Building a binder against the proline run of a Streptomyces Mrr domain

What stands out on this target? Four prolines in a row, forming a stiff, greasy ridge beside the end of an exposed strand. The target is a type IV restriction endonuclease Mrr domain-containing protein from Streptomyces, and the binder is a 63-residue miniprotein. Nothing here has been tested for binding: both the structures and the effects of mutations are computed by a structure prediction model.

The target's sequence: MTRSAERTPTDPKWRVYEKAVAEYVRQLDPGVTVEHDQRLPGLLSGRPRQIDVLVRGKLAGETILIVWECKDYARAVGLGTVEEFISKLVDVGANKGVLIASCGFTEAAIRRLENTAQPRVNAYMFRVGPPPPKARYEDLDDWLD
The starting binder's sequence: QELEELYYREIKLGDTRITIRLYKKGNNYLLYVILKNDGKEKIKKIVVTWFRNEYGWFLIFKI

The two are predicted to dock like this:
Amino acid sequence: MTRSAERTPTDPKWRVYEKAVAEYVRQLDPGVTVEHDQRLPGLLSGRPRQIDVLVRGKLAGETILIVWECKDYARAVGLGTVEEFISKLVDVGANKGVLIASCGFTEAAIRRLENTAQPRVNAYMFRVGPPPPKARYEDLDDWLD
Amino acid sequence: QELEELYYREIKLGDTRITIRLYKKGNNYLLYVILKNDGKEKIKKIVVTWFRNEYGWFLIFKI
């Protein structure tokens, strides 16, 4: 497996997904640093931790670290995965987490995320889909599927 | 920011009236599904963002 093929058409599906998330995040805020597939020291574990998308920025002169994790799973993300992510956030000293899933989250996973105060974690669905709808009834029906 | 209405439909299913409104706001779409039953309303608002790259289209929305 070569590391020089950042734009190869043979990238595995999960890497395509992670790259798409990173590209989207760069679009949201051009003033921050966005890096894909990074490693951060585990401040509590002493082990390096792999980070899917790492965002660094400044708020009132203070560095803010936001860790994004991508789950291109064929099923909803469950409680265990959420708890592992929260533990990783604490281990690397992240200020905020974002958990991305292609097939959504279980009710227990959502409830766990909503009740986590530090660090806060937002959850999004991010998936391959059809183009945006046009102003027609047929287009809306396709869009809602 | 200016909202552009893209779609409007009303459907009646028994005692329930369903109103569907879709708006465009910049790069986002706002879908409102309003269920009205004898003066009571439930409104579901979904904010959907589209993103395109070399691999195609992606949908993003907050859980």

How does the starting design sit on the target? Its last strand is modelled alongside the target's strand, with backbone hydrogen bonds from the binder's Trp57, Leu59, Phe61 and Ile63 to the target's Gly129, Arg127, Met125 and Ala123. The binder's Trp50, Trp57 and Tyr29 lie against the ridge, Pro130 to Pro133. This design is the first incumbent, the one each new design must beat.

What does I63Q do, at the tail of the binder? It is predicted to be harmless, ranking level with the incumbent, which stays. Ile63 touches the target's Phe105, Ile110, Ala123 and Tyr124, and Gln63 keeps all of these along with the backbone bond to Ala123. Gln is polar but similar in length, which may be why it still fits.

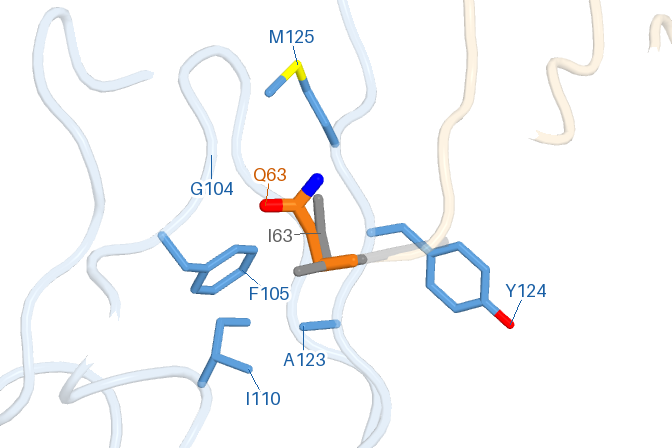
Close-up of I63Q, with the old side chain gray, the new one orange and the target's residues blue, among them Phe105, Ile110, Ala123 and Tyr124. These views use one predicted model apiece and draw its polar contacts as dashes; some don't hold up in repeat predictions, and the text doesn't count them.

What if the last strand takes W57Y/K62D? This design ranks lower, and the incumbent stays. Trp57 lies on the target's Pro130, Pro131 and Pro132, while Lys62 rests on Tyr124. The model reaches no placement it trusts for the new pair, so their contacts cannot be read, nor can the blame be divided.

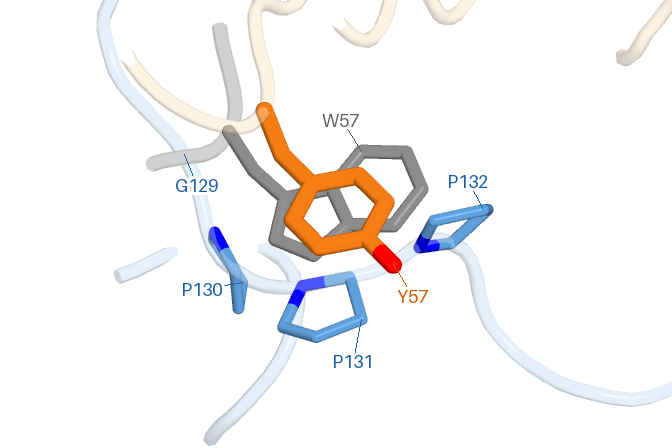
Close-up of W57Y beside the target's Gly129, Pro130, Pro131 and Pro132.

And Y7L/L22Y, on the first two strands? The predicted effect is positive, and both mutations carry forward into a new incumbent. Leu7 keeps the target's Leu140 but gives up Tyr137. Tyr22 still covers Pro133, adds Ala135, and its side chain hydrogen-bonds to the backbone of Pro133. A ring with a polar group plausibly suits this spot, though the two mutations are not separated. Elsewhere, the binder's Asn28 gains a hydrogen bond to the target's Gln27, and Trp50 loses Pro131.

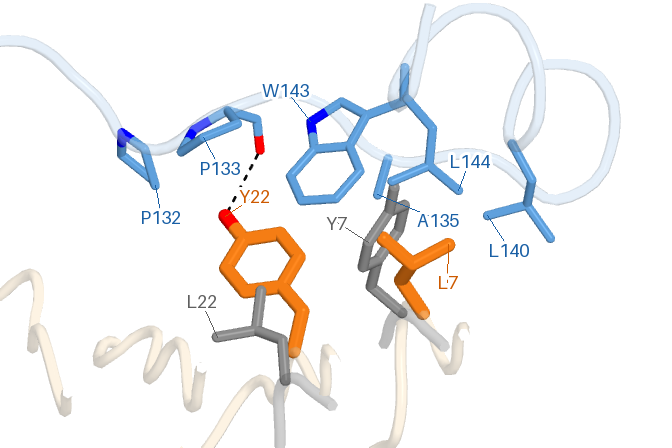
Close-up of Y7L/L22Y, the old binder laid onto the new pose, with the target's Pro133, Ala135 and Leu140 among the residues drawn.

How does the incumbent take Y29A/E54F? It is less likely to bind in this form, by the model, so the mutations are dropped. Tyr29 rests on the target's Pro132; Ala29 is probably too small to reach it. Glu54 lies against the target's Arg7, though near the like-charged Glu23, and Phe54 holds nothing steadily. The hydrogen bonds of Tyr22 and Asn28 also vanish. Which mutation matters more is unknown.

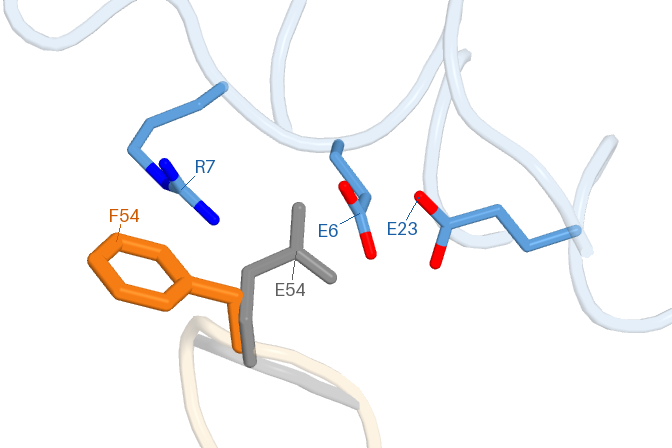
Close-up of E54F near the target's Glu6, Arg7 and Glu23.

What about R9S/W50F? Predicted affinity is lower, and the incumbent stays. Arg9 forms a salt bridge with the target's Asp141 and touches Leu144; the short, uncharged Ser9 does neither. Trp50 hydrogen-bonds to the backbone of Pro130 and covers Pro132 and Pro133, whereas Phe50 covers Pro131 and Pro132 without that bond. The whole binder also shifts, so the contacts cannot assign the loss to either mutation.

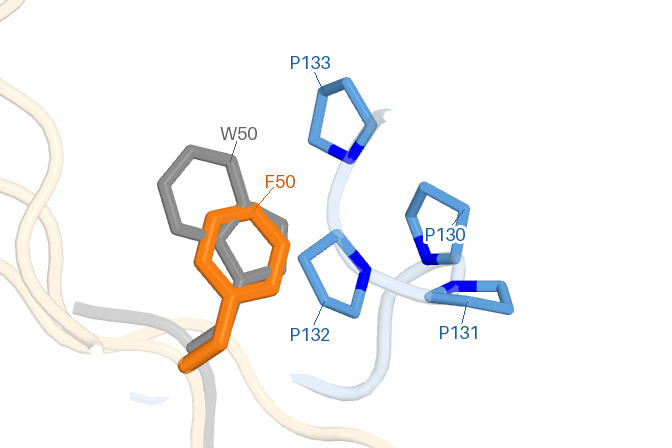
Close-up of W50F against the target's Pro130, Pro131, Pro132 and Pro133.

Does L59Y, in the middle of the last strand, change anything? Hardly: the design ranks about even with the incumbent, which stays. Both residues keep the backbone bond to the target's Arg127 and the contact with Gly129. Tyr59 adds a hydrogen bond to Arg127 and lies against it, but Trp50 loses its bond to the backbone of Pro130. Perhaps the gain and the loss offset each other.

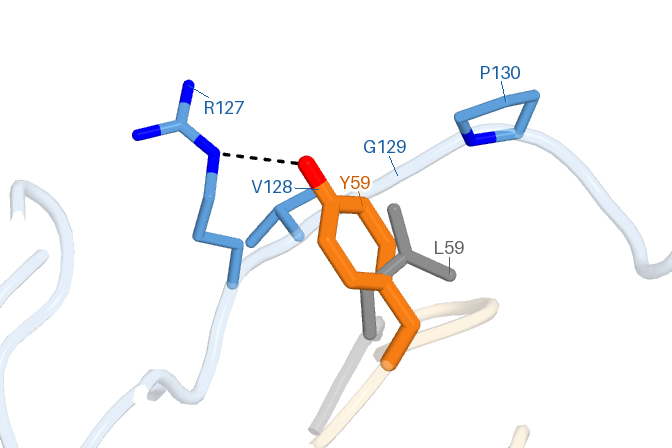
Close-up of L59Y beside the target's Arg127, Val128, Gly129 and Pro130.

And L59I at the same position? This one ranks higher and becomes the new incumbent. Ile59 keeps the backbone bond to Arg127 and the contact with Gly129, and now also reaches the target's Pro130. Greasy contact with a proline is a likely help, although so small a change in contacts may not be the full reason.

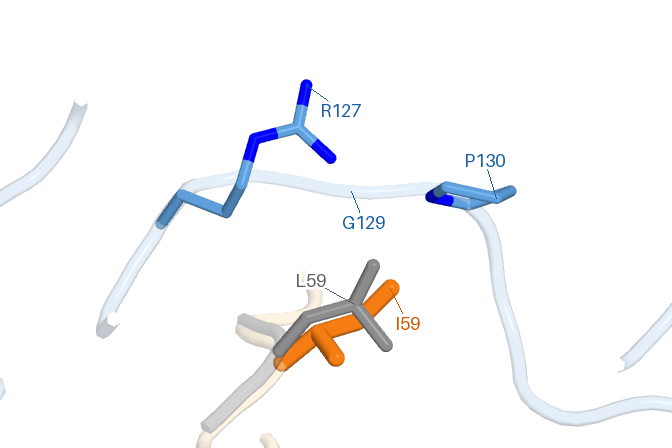
Close-up of L59I beside the target's Arg127, Gly129 and Pro130.

What follows from N28D/F61E? The predicted effect is strongly negative, and the incumbent stays. Asn28 hydrogen-bonds to the target's Gln27, but Asp28 makes no lasting contact. Glu61 keeps Phe61's backbone bond to Met125 and loses the packing on that residue. Ile59 trades Pro130 for Arg127, Lys62 leaves Asn122, and Trp50 gains Trp143. This design alone cannot say which mutation does the damage.

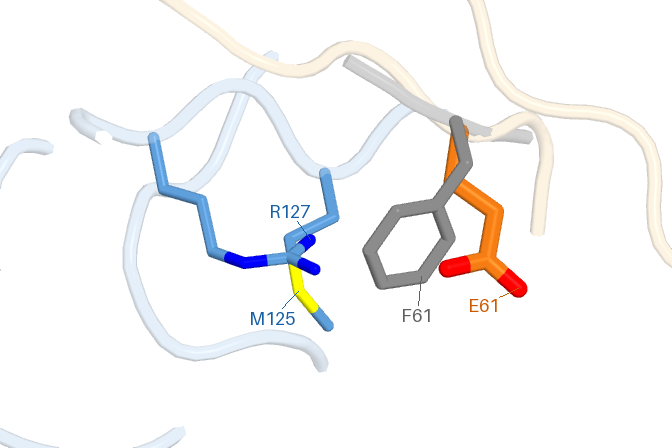
Close-up of F61E near the target's Met125 and Arg127.

What about N28D/W50F? This pair is predicted to be very harmful, so neither mutation is kept. Asp28 again loses the bond to Gln27. Phe50 actually touches more of the target than Trp50 does, adding Pro131 and Trp143 to Pro132 and Pro133. Elsewhere, Tyr22 loses its bond to the backbone of Pro133, while Leu6 and Tyr29 gain contact with that proline. The count of neighbors clearly doesn't explain the drop; a charge that finds no partner may be part of it.

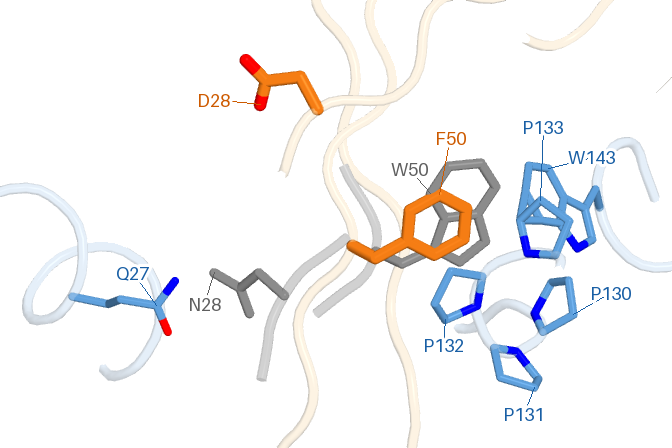
Close-up of W50F/N28D with the target's Gln27, Trp143 and the prolines from Pro130 to Pro133.

How does L6P fare, on the first strand? It ranks far lower, and the incumbent stays. Position 6 itself meets the target only lightly, at Ala135 with Leu and at Pro133 with Pro. The larger losses are elsewhere: Leu7 leaves Leu140, and the hydrogen bonds of Tyr22 and Asn28 disappear. Proline lacks the backbone hydrogen that strands use for pairing, so the likely harm is to the binder's own fold.

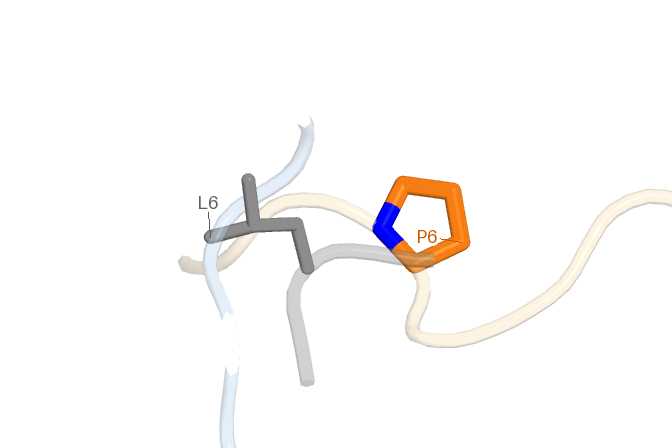
Close-up of L6P, the old binder laid onto the new pose, with no target residue near enough to be drawn.

What does I11K/I60V bring? A lower rank, by the model, and no change of incumbent. Neither Ile11 nor Lys11 has a steady contact with the target. Ile60 sits among the target's Tyr24, Tyr124 and Phe126, and the smaller Val60 gives up Tyr124, perhaps filling the space less well. Ile59 also loses Pro130. The two mutations remain unseparated.

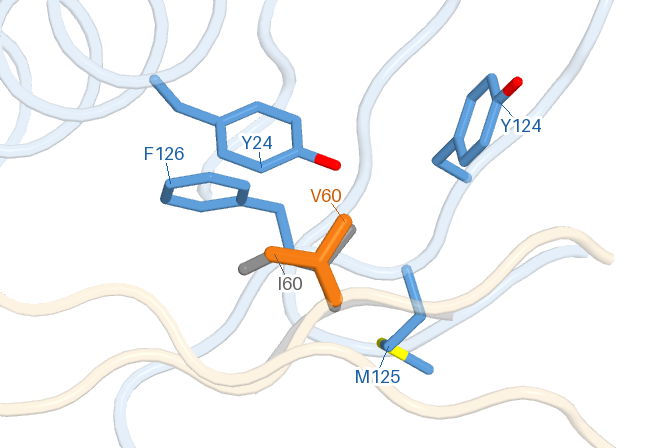
Close-up of I60V among the target's Tyr24, Tyr124, Met125 and Phe126.

Can Y22D/F61W serve instead? This design is less likely to bind, according to the model, and the incumbent stays. Tyr22 covers the target's Pro133, Ala135 and Trp143; Asp22 exchanges all that for a salt bridge with Arg136. Trp61 keeps the backbone bond and the contact with Met125 and adds Arg127. The binder shifts, however, and Leu7, Asn28 and Leu31 lose contacts. A small charged residue probably covers this greasy patch poorly, but F61W may contribute too.

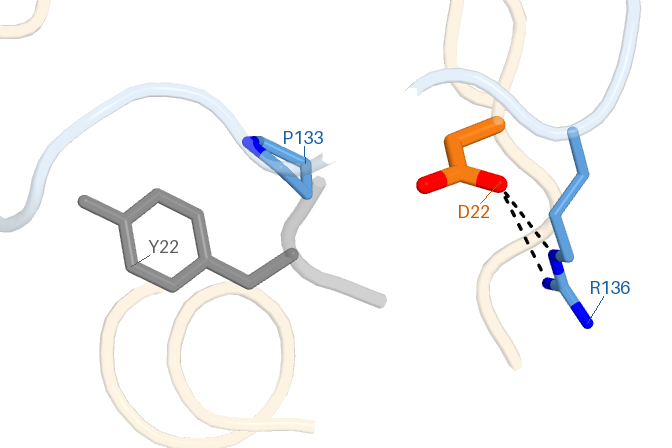
Close-up of Y22D, the old binder laid onto the new pose, with the target's Pro133 and Arg136.

What of W50F/W57V, which alters both tryptophans facing the ridge? Predicted affinity is much lower, and the incumbent stays. Trp50 covers Pro132 and Pro133, and Trp57 covers Pro130 to Pro132. With Phe50 and Val57 the model finds no placement it trusts. Loss of broad aromatic surface is a reasonable suspicion, shared between the two.

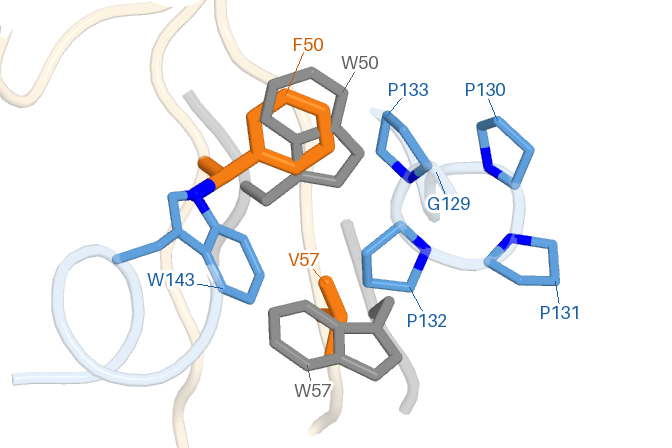
Close-up of W57V/W50F with the target's Gly129, Trp143 and the prolines from Pro130 to Pro133.

And F61E alone? It is predicted to be neutral, leaving the incumbent in place. Glu61 loses the packing on the target's Met125 but keeps the backbone bond there, and Trp50, Leu31 and Val48 pick up contacts with Trp143 or Leu140. Since this mutation costs little by itself, the heavy loss with N28D/F61E points to N28D.

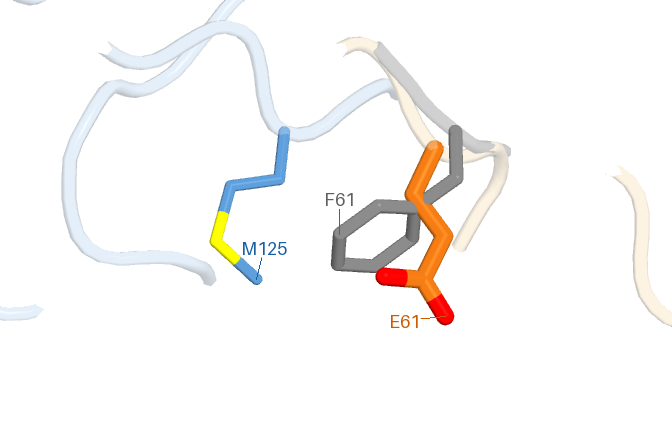
Close-up of F61E beside the target's Met125.

What does N53S/I63Q do? Together these mutations are predicted to be helpful, and both carry forward into a new incumbent. Ser53 keeps Asn53's hydrogen bond to the target's Glu23. Gln63 keeps Ile63's contacts and its backbone bond to Ala123, touches Met125, and adds a side-chain hydrogen bond to the backbone of Phe105. Nearby, the backbone of Glu54 bonds to Glu23, despite the like charges, and Tyr55 reaches Lys19. Gln's polarity may help here, but the share of each mutation is open.

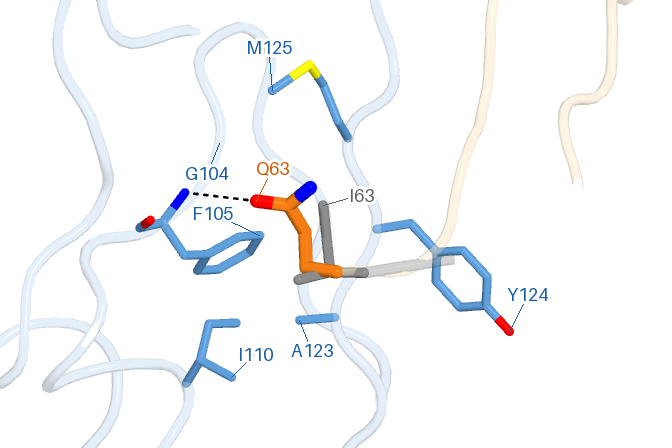
Close-up of I63Q with the target's Gly104, Phe105, Ile110, Ala123, Tyr124 and Met125.

How does W50F/I60V compare? The predicted effect is negative, and the incumbent stays. Phe50 still touches Pro132 and Pro133, and Val60 still touches Tyr24, Tyr124 and Phe126. What goes is nearby: Leu7 and Tyr22 both leave the target's Trp143, and Tyr22 leaves Ala135. Smaller side chains may support this region less well, though the pair doesn't show which one matters.

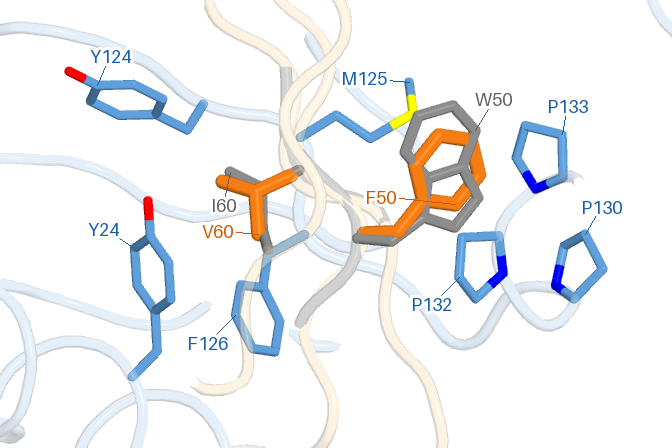
Close-up of I60V/W50F with the target's Tyr24, Tyr124, Phe126, Pro132 and Pro133 among the residues drawn.

And W50F alone? It ranks lower, so Trp50 stays. Phe50 again keeps Pro132 and Pro133, while Leu7 and Tyr22 lose Trp143 and Ile59 loses Pro130. New contacts appear as well, including a salt bridge from Arg9 to the target's Asp141, yet they don't make up for it. Trp's larger aromatic surface is the likeliest difference.

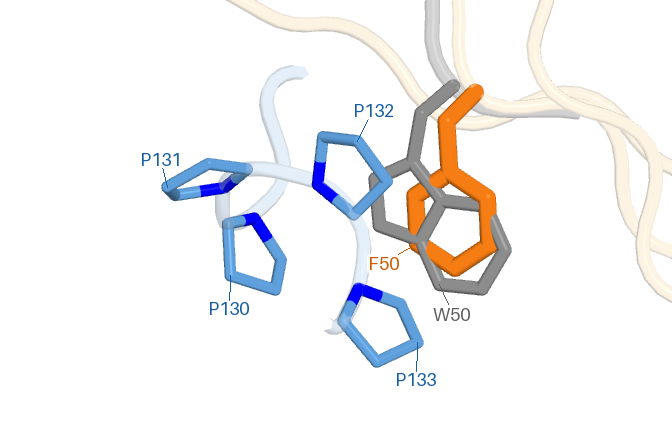
Close-up of W50F against the target's Pro130, Pro131, Pro132 and Pro133.

Which design ends up on top? The incumbent carrying Y7L, L22Y, L59I, N53S and I63Q, which the model ranks far above the starting design.

The best design's sequence: QELEELLYREIKLGDTRITIRYYKKGNNYLLYVILKNDGKEKIKKIVVTWFRSEYGWFIIFKQ

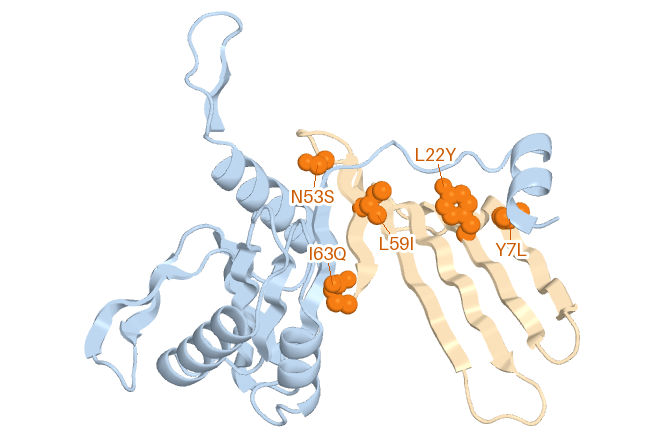
The whole final complex, with the target pale blue, the binder pale orange and the side chains that differ from the start shown as orange spheres.

So what does this target want from a binder? Above all, the predictions favor broad aromatic cover on the proline ridge. Trp50 has the firmest support, since W50F ranks lower even alone. Trp57 and Tyr29 look worth keeping too, but their replacements were only tried in company. Tyr at position 22 seems to suit Pro133 and its neighbors, and Asp there looks unwise, again with some doubt.

Along the last strand, the backbone pairing persists wherever the pose can be read, and the side chains differ in what they tolerate. Position 59 favors Ile over Leu, with Tyr no better than Leu. Position 60 is best left as Ile, though Val was never tried alone. Position 61 accepts Phe or Glu about equally, and position 63 accepts Gln, which may help alongside Ser53. At position 28, a neutral Asn that can bond to the target's Gln27 is favored, and Asp is best avoided. So is proline at position 6, where the strand itself probably matters more than any contact.